The target is a blue (type 1) copper domain-containing protein from Chloroflexota, possibly a single domain of it.

Target sequence: MQEVSTDISRFTFEILDVPIGTTVTWTNRDGAPHTTTSGKPPNHTTGVWASGTLNLGDTFSITLDTAGEYSYFCEIHPGMTAKITVSGGG

Starting antibody Fv, numbered sequentially along each chain: VH: QVQLVQSGSELKKPGASVKVSCKASGYTFTDHGINWVRQAPGQGLEWMGWIYAKYDEATYAQGFTGRFVFSLDTSVSTAYLQISSLKAEDTAVYYCARENVEESPSGSTSVGMDVWGQGTTVTVSS VL: DIQMTQSPSTLSASVGDRVTITCRASQSIRDKLAWYQQKPGKAPKLLIYKASTLQSGVPSRFSGSGSGTEFTLTISSLQPDDFATYYCQQLLADPHTFGQGTKLEIK

Folding the sequences together gives this model.
């Protein structure tokens, strides 16, 4: 299974394109706290994942087994948004 | 055209306070962070922290979490560094510098401090 | 905190020499490294970011290389204007620490 590390840095998320079954791990590199939460700001969460508060150096991981496009955002800083595209499954 | 202009040098006694200003021009102030960097006489550069104008949110390096306060006035595109309870060891040049970010298809990457103020010398002496 | 160690602390060289300055991180910072030049009495100037990308307006005799924990700044043919102090800075994680500096002096 593929593992992908991604940084939360300078109030910015990365946009990811990964195959089905990938485990994605976020690391917060900012001194400011952040979350990674599936959905769209300000409060439209999808429930696929929610890290809760990540302080500097904290990590959160999830394995994405279903193809699709997953928007995500920071609940503390809703202007921080990104997307993971999960592709594959024939 | 992008420019950061800092306030003039300050001579202070121990226990006083100082507020250094850093006026930005030539860019959209709320799109960038402002870093503060200290350089004591004869010493290297020391990152003090930064403030991101978009969220008015400051991060301080350890050692700068007490007497040092970063703030903004976005109506005049100005960042401030306030140092309270000044000590002799606070004698240094204080720089402000714009954080820049490079956009790419996979996201954004910090490209460091591309524009610097001229520096403000703060001297703390009895 | 990620520690950044530069070597050498001081380097003496002549105009026309090829000069290499090394920066070492205490843990991997991937390519999140910048190099700065500072002349006495002046603010630092950004030379290189993302380890190897030359900032606009910087002469092509400057180059950077490395990733992970080991990085180098190279000046291919030293000019009089290049005598200065050089700093690396990691940009992976707060605090964005600087190296202690390398002073490049005329021989």
């Amino acid at each position: 299974m593929q593992e992908v590390s991604t940084d939360i840095s300078r109030f910015t998320f990365e946009i990811l394109d990964v195959p089905i079954g990938t485990t994605v791990t976020w690391t917060n590199r900012d001194g400011a706290p952040h979350t990674t939460t599936s959905g769209k700001p300000p409060n439209h969460t999808t429930g696929v994942w929610a890290s809760g508060t990540l302080n500097l150096g904290d990590t959160f991981s999830i394995t994405l087994d279903t193809a699709g496009e997953y928007s995500y955002f920071c609940e503390i800083h809703p202007g921080m948004t990104a997307k993971i595209t999960v592709s594959g499954g024939g | 055209q992008v420019q950061l202009v800092q306030s003039g040098s300050e001579l202070k006694k121990p226990g006083a306070s100082v507020k250094v200003s850093c006026k930005a021009s030539g860019y959209t102030f709320t799109d960038h962070g402002i870093n503060w960097v200290r350089q004591a006489p004869g010493q290297g550069l020391e990152w003090m922290g930064w403030i991101y104008a978009k969220y008015d949110e400051a991060t301080y390096a350890q050692g700068f979490t007490g007497r040092f306060v970063f703030s903004l006035d976005t109506s005049v595109s100005t960042a401030y560094l306030q140092i309270s309870s000044l000590k002799a060891e606070d004698t240094a040049v204080y720089y402000c510098a714009r954080e820049n970010v490079e956009e790419s298809p996979s996201g954004s990457t910090s490209v460091g401090m591309d524009v610097w103020g001229q520096g403000t010398t703060v001297t703390v002496s009895s | 905190d990620i520690q950044m160690t530069q070597s050498p602390s001081t380097l003496s060289a002549s105009v026309g020499d090829r000069v290499t300055i090394t920066c070492r991180a205490s843990q991997s910072i991937r390519d999140k490294l910048a190099w700065y030049q500072q002349k006495p009495g002046k603010a630092p100037k950004l030379l290189i970011y993302k380890a190897s990308t030359l900032q606009s307006g910087v002469p092509s005799r400057f180059s950077g290389s490395g990733s992970g924990t080991e990085f180098t700044l190279t000046i291919s043919s030293l000019q009089p204007d290049d005598f200065a102090t050089y700093y690396c800075q990691q940009l992976l994680a707060d605090p964005h620490t600087f190296g202690q500096g390398t002073k490049l002096e005329i021989k």

All structures and binding outcomes here are predictions from computer models of the complex, not measurements.

## Mutant 1

With the starting design as the baseline, what happens on changing heavy-chain tyrosine 55 to glycine?

Prediction: The change is predicted to diminish binding. In CDR-H2, Tyr55 rests against the target's Phe11 and His77 and hydrogen bonds to the backbone of its Met80. Glycine, with no side chain, only grazes Phe11. Nearby heavy-chain Glu57 also loses its Phe11 contact and its hydrogen bond to His77, suggesting that the ring supports this whole patch. The baseline stays.

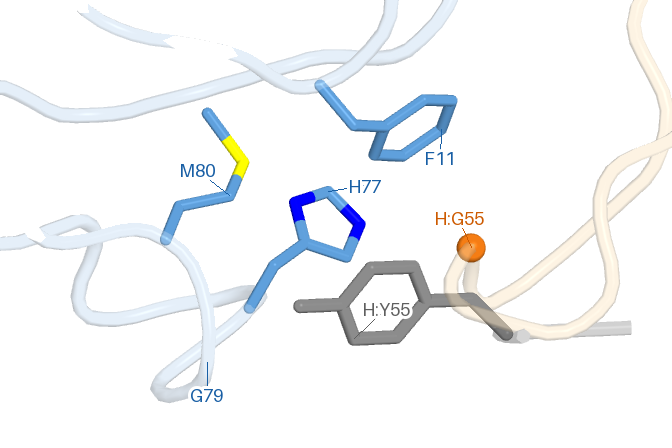
Heavy-chain tyrosine 55 to glycine, with the old side chain in gray, the new residue in orange and target Phe11, His77, Gly79 and Met80 in blue. The close-ups each come from a single predicted structure, whose polar contacts are dashed; the discussion ignores those that don't recur across predictions.

## Mutant 2

How does the design respond to changing heavy-chain serine 106 to proline?

Prediction: Predicted binding is essentially unchanged. Ser106, in CDR-H3, makes a backbone-to-backbone hydrogen bond with the target's Ile15. Proline, which has no backbone NH, loses that bond but settles against Ile15, and the nonpolar contact may make up the difference. The change is not kept.

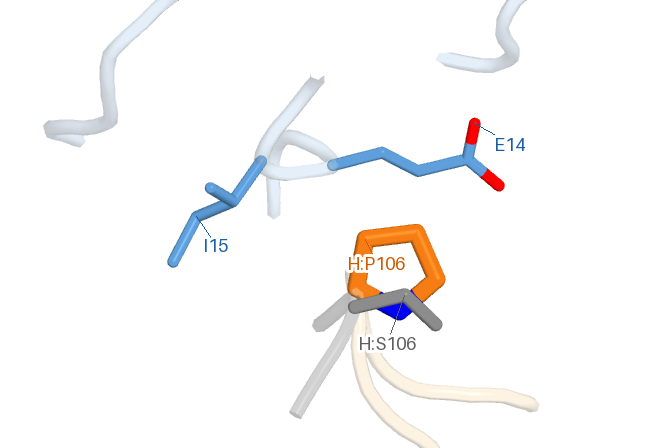
Heavy-chain serine 106 to proline, with target Glu14 and Ile15.

## Mutant 3

What follows from two heavy-chain changes together, tyrosine 55 to serine and glutamate 99 to tryptophan?

Prediction: This mutant is a far poorer predicted binder, and the baseline stands. Ser55 still touches the target's Phe11 but loses His77 and the bond to Met80. In CDR-H3, Trp99 lies against target Arg10 without the salt bridge that glutamate provided. Heavy-chain Glu57 and Ser106 lose their hydrogen bonds to the target too. Either change could be costly, and this mutant cannot separate them.

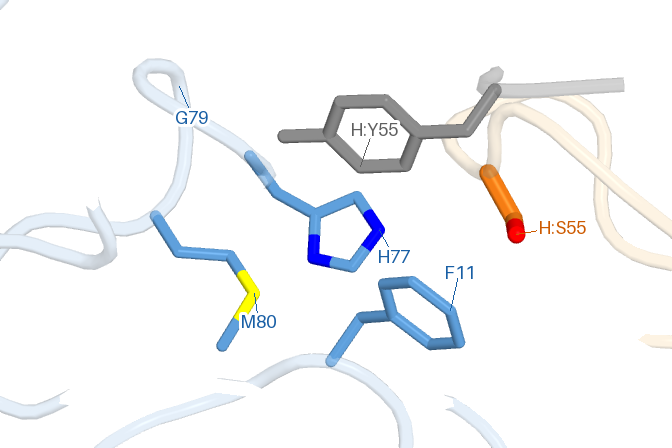
Heavy-chain tyrosine 55 to serine, with target Phe11, His77, Gly79 and Met80.

## Mutant 4

Does changing heavy-chain proline 105 to serine matter?

Prediction: The change is predicted to be neutral and is left behind. Both residues only brush the target's Ile15 from CDR-H3, so proline's rigid ring seems to contribute little here.

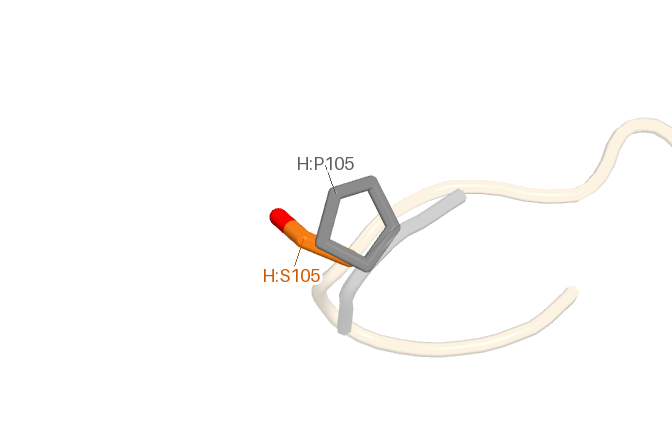
Heavy-chain proline 105 to serine, with no target residue near enough to be drawn.

## Mutant 5

What is the effect of changing light-chain leucine 92 to asparagine?

Prediction: Predicted affinity falls, so leucine stays. Leu92, in CDR-L3, leans on the target's Arg29, whereas asparagine hardly reaches it. Arginine has a hydrocarbon stem beneath its charged tip, and a side chain with more nonpolar surface probably fits against it better.

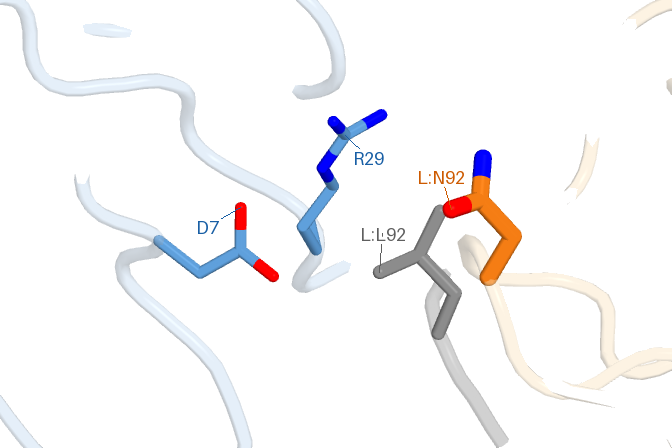
Light-chain leucine 92 to asparagine, with target Asp7 and Arg29.

## Mutant 6

How does the antibody fare on changing light-chain aspartate 94 to serine?

Prediction: Predicted binding is greatly reduced, and the change is dropped. Asp94, in CDR-L3, forms a salt bridge with the target's Arg10, hydrogen bonds to the backbones of Arg29 and Gly31, and nestles against Asp30 and Gly31. With serine, the complex cannot be modeled reliably, so its contacts are unknown. The aspartate likely anchors the loop, despite sitting near the like charge of Asp30.

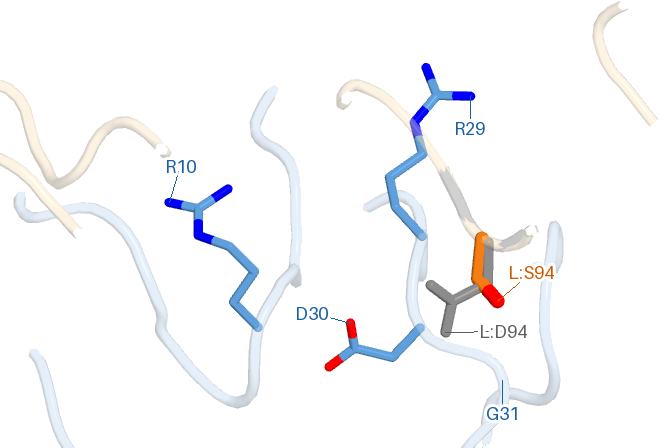
Light-chain aspartate 94 to serine, with target Arg10, Arg29, Asp30 and Gly31.

## Mutant 7

What comes of pairing two light-chain changes, leucine 91 to isoleucine and alanine 93 to glutamate?

Prediction: The pair is predicted to boost binding and enters the baseline. In CDR-L3, Glu93 keeps alanine's contact with the target's Arg29 and adds a salt bridge to it. Position 91 has no consistent target contact with either residue. The new charge pair is a plausible explanation, but neither change is tested alone, so the gain belongs to both together.

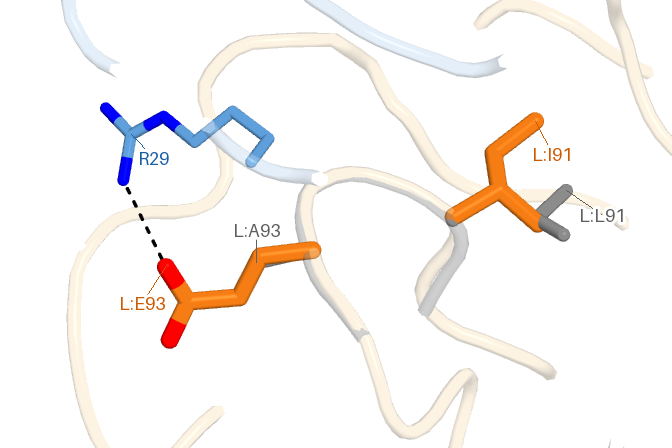
Light-chain alanine 93 to glutamate and leucine 91 to isoleucine, with target Arg29.

## Mutant 8

On this baseline, what results from changing heavy-chain tyrosine 55 to valine?

Prediction: The change is predicted to be deleterious and is discarded. Here Tyr55 touches the target's Phe11 and His77 and hydrogen bonds to the backbones of Gly79 and Met80. Valine retains only Phe11. Hydrophobicity alone appears insufficient: like glycine and serine, valine lacks the long ring that spans this patch and carries a hydroxyl to the target's backbone.

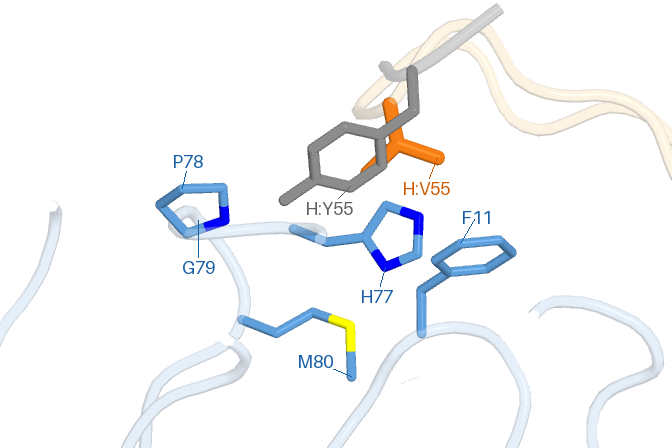
Heavy-chain tyrosine 55 to valine, with target Phe11, His77, Pro78, Gly79 and Met80.

## Mutant 9

What if the heavy chain takes both glutamate 57 to histidine and threonine 59 to arginine?

Prediction: The result is a poorer predicted binder, and neither CDR-H2 change is kept. Glu57 touches the target's Phe11 and His77 and hydrogen bonds to the latter, while His57 meets Phe11 and Ala32 instead. Arg59 presses on target Gly31, which threonine only skims. New contacts elsewhere, including a salt bridge from light-chain Lys32 to target Glu14, do not compensate. Losing His77 may be the cost, though the two changes are not separated.

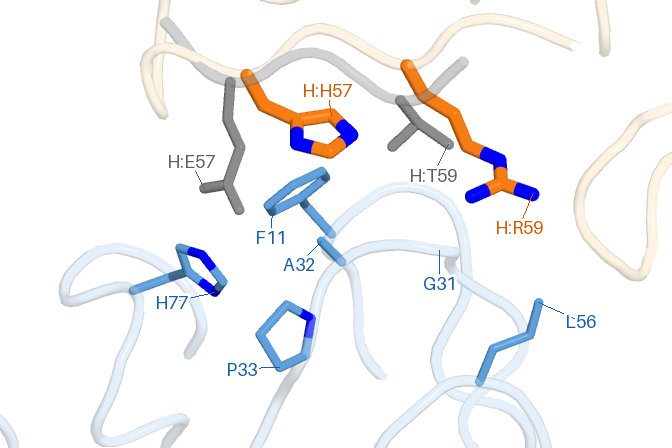
Heavy-chain glutamate 57 to histidine and threonine 59 to arginine, with target Phe11, Gly31, Ala32, Pro33, Leu56 and His77.

## Mutant 10

What does changing heavy-chain valine 101 to tyrosine do?

Prediction: Predicted affinity rises, and this mutant becomes the baseline. Val101, in CDR-H3, has no lasting contact with the target. Tyrosine reaches the target's Arg10 and Thr12 and hydrogen bonds to the Arg10 backbone. Heavy-chain Ser108 also gains a hydrogen bond to Thr12, although heavy-chain Tyr55 loses its bond to Met80. The larger side chain seems to fill unused space with both a close fit and a polar link.

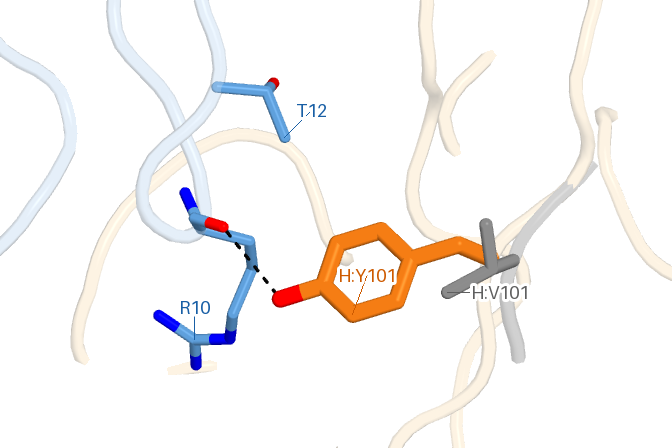
Heavy-chain valine 101 to tyrosine, with target Arg10 and Thr12.

## Mutant 11

How does changing light-chain leucine 92 to lysine turn out?

Prediction: Predicted binding stays about level, and the baseline keeps leucine. Unlike asparagine, lysine preserves the contact with the target's Arg29, probably through its long hydrocarbon stem. It adds a salt bridge to target Asp7 but also brings positive charge near Arg29, and these effects may cancel.

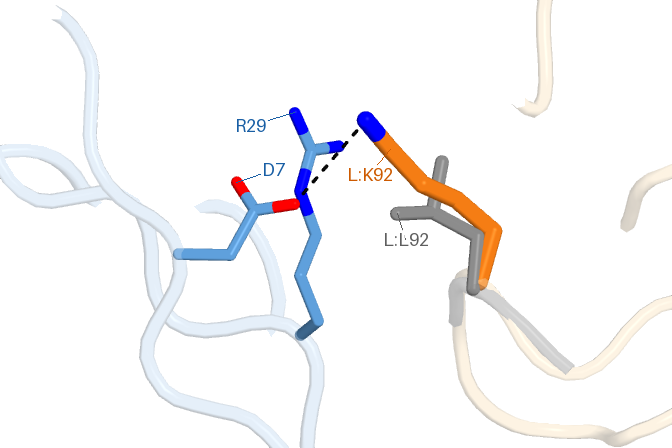
Light-chain leucine 92 to lysine, with target Asp7 and Arg29.

## Mutant 12

What is the outcome of combining heavy-chain tryptophan 50 to serine with heavy-chain tyrosine 101 to tryptophan?

Prediction: Together they are predicted to diminish binding, so both are set aside. Trp50, in CDR-H2, covers the target's Arg10 and Phe11, and serine holds on to neither. Trp101 keeps a hydrogen bond to the Arg10 backbone but lacks tyrosine's snug fit against Arg10 and Thr12. Both positions lose contact surface, so the decline cannot be assigned to just one.

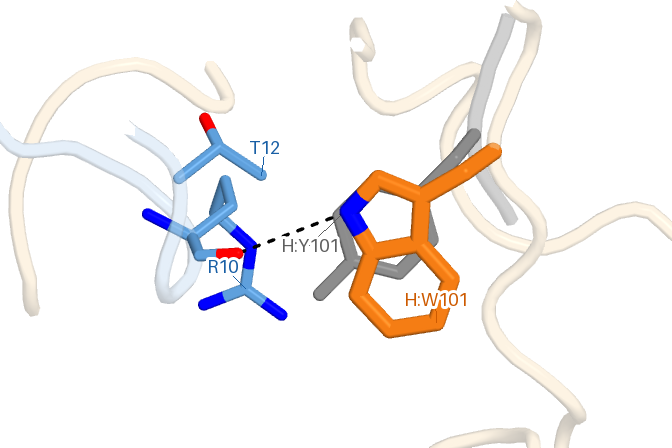
Heavy-chain tyrosine 101 to tryptophan, with target Arg10 and Thr12.

## Mutant 13

What happens on changing light-chain histidine 96 to leucine?

Prediction: The change is predicted to be beneficial and joins the baseline. His96, in CDR-L3, touches the target's Arg10 and hydrogen bonds to it. Leucine keeps the contact without the bond, and heavy-chain Asn35 now hydrogen bonds to Arg10 instead. On the light chain, Arg30 gains a salt bridge to target Glu14 and Leu92 meets target Asp7. Leucine may let Arg10 settle more favorably among its partners, though the contacts alone do not establish why.

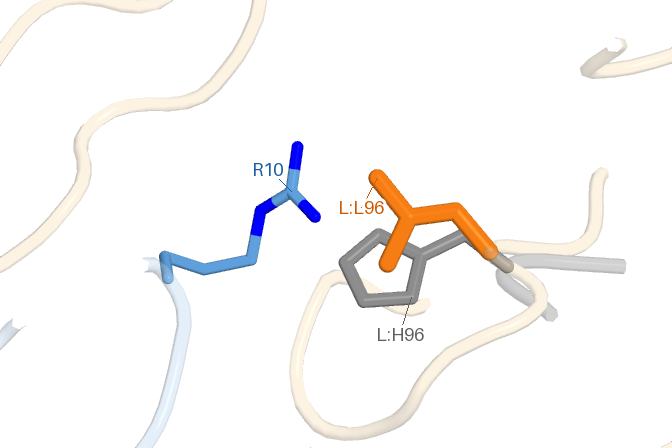
Light-chain histidine 96 to leucine, with target Arg10.

## Mutant 14

What follows from changing heavy-chain glutamate 99 to phenylalanine?

Prediction: Predicted affinity falls sharply, and glutamate is retained. Phenylalanine touches the target's Arg10 but cannot form a salt bridge. Other heavy-chain contacts also vanish: Asn35 with Arg10, Tyr101 with Thr12 and Ser106 with Ile15. In line with the earlier mutant carrying Trp99, a bulky ring seems a poor substitute for a negative charge beside this enclosed arginine.

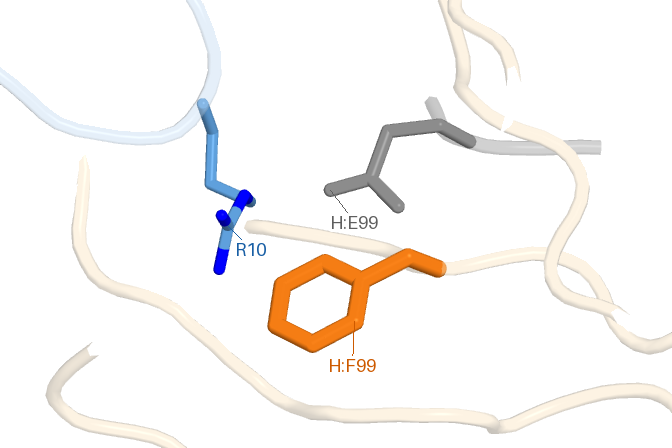
Heavy-chain glutamate 99 to phenylalanine, with target Arg10.

## Mutant 15

What is the effect of changing heavy-chain serine 108 to threonine?

Prediction: The change is predicted to be neutral, and serine remains. Either residue at this CDR-H3 position sits against the target's Thr12 and hydrogen bonds to it through the backbone, so the extra methyl group appears to add little.

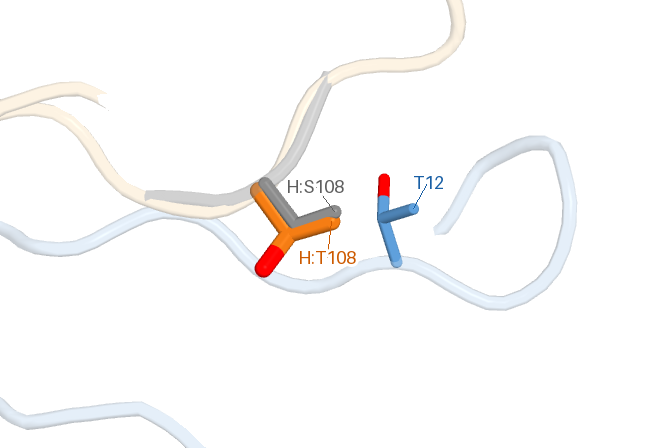
Heavy-chain serine 108 to threonine, with target Thr12.

## What the predictions favor

The best design overall is mutant 13, a far better predicted binder than the starting antibody, with a confidently modeled interface. It carries Tyr101 in the heavy chain and Ile91, Glu93 and Leu96 in the light chain.

Final sequence: VH: QVQLVQSGSELKKPGASVKVSCKASGYTFTDHGINWVRQAPGQGLEWMGWIYAKYDEATYAQGFTGRFVFSLDTSVSTAYLQISSLKAEDTAVYYCARENYEESPSGSTSVGMDVWGQGTTVTVSS VL: DIQMTQSPSTLSASVGDRVTITCRASQSIRDKLAWYQQKPGKAPKLLIYKASTLQSGVPSRFSGSGSGTEFTLTISSLQPDDFATYYCQQILEDPLTFGQGTKLEIK

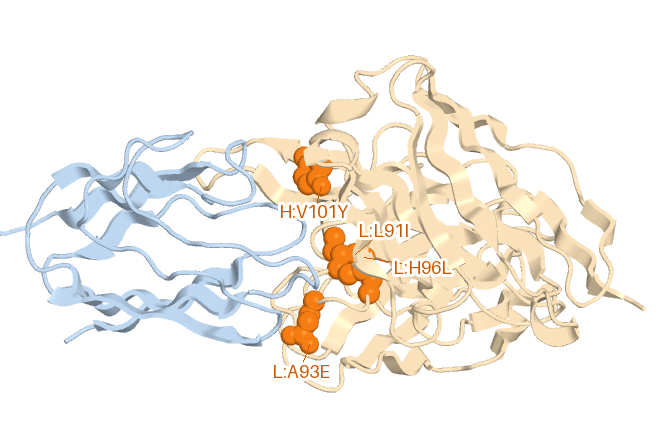
The whole final complex, with the target in pale blue, the binder in pale orange and side chains that differ from the start as orange spheres.

The predictions favor building around the target's Arg10. Heavy-chain Glu99 and light-chain Asp94 supply negative charge, heavy-chain Asn35 adds a hydrogen bond, and heavy-chain Trp50 and light-chain Leu96 provide nonpolar walls. Tyrosine at heavy-chain 101 extends this site to the Arg10 backbone and Thr12.

At the target's Phe11 and His77, the models prefer tyrosine at heavy-chain 55, accompanied by aromatic Trp50 and Tyr52 and hydrogen-bonding Glu57. Target Arg29 is suited by a side chain with ample hydrocarbon at light-chain 92 and probably by an acid at 93. Heavy-chain 105, 106 and 108 tolerate the changes tried without predicted gain.

Above all, the predictions advise against removing either acid that pairs with Arg10. They also disfavor shrinking heavy-chain Tyr55, placing a short polar residue at light-chain 92, and the paired changes that give up heavy-chain Trp50 and Tyr101, or Glu57 and Thr59.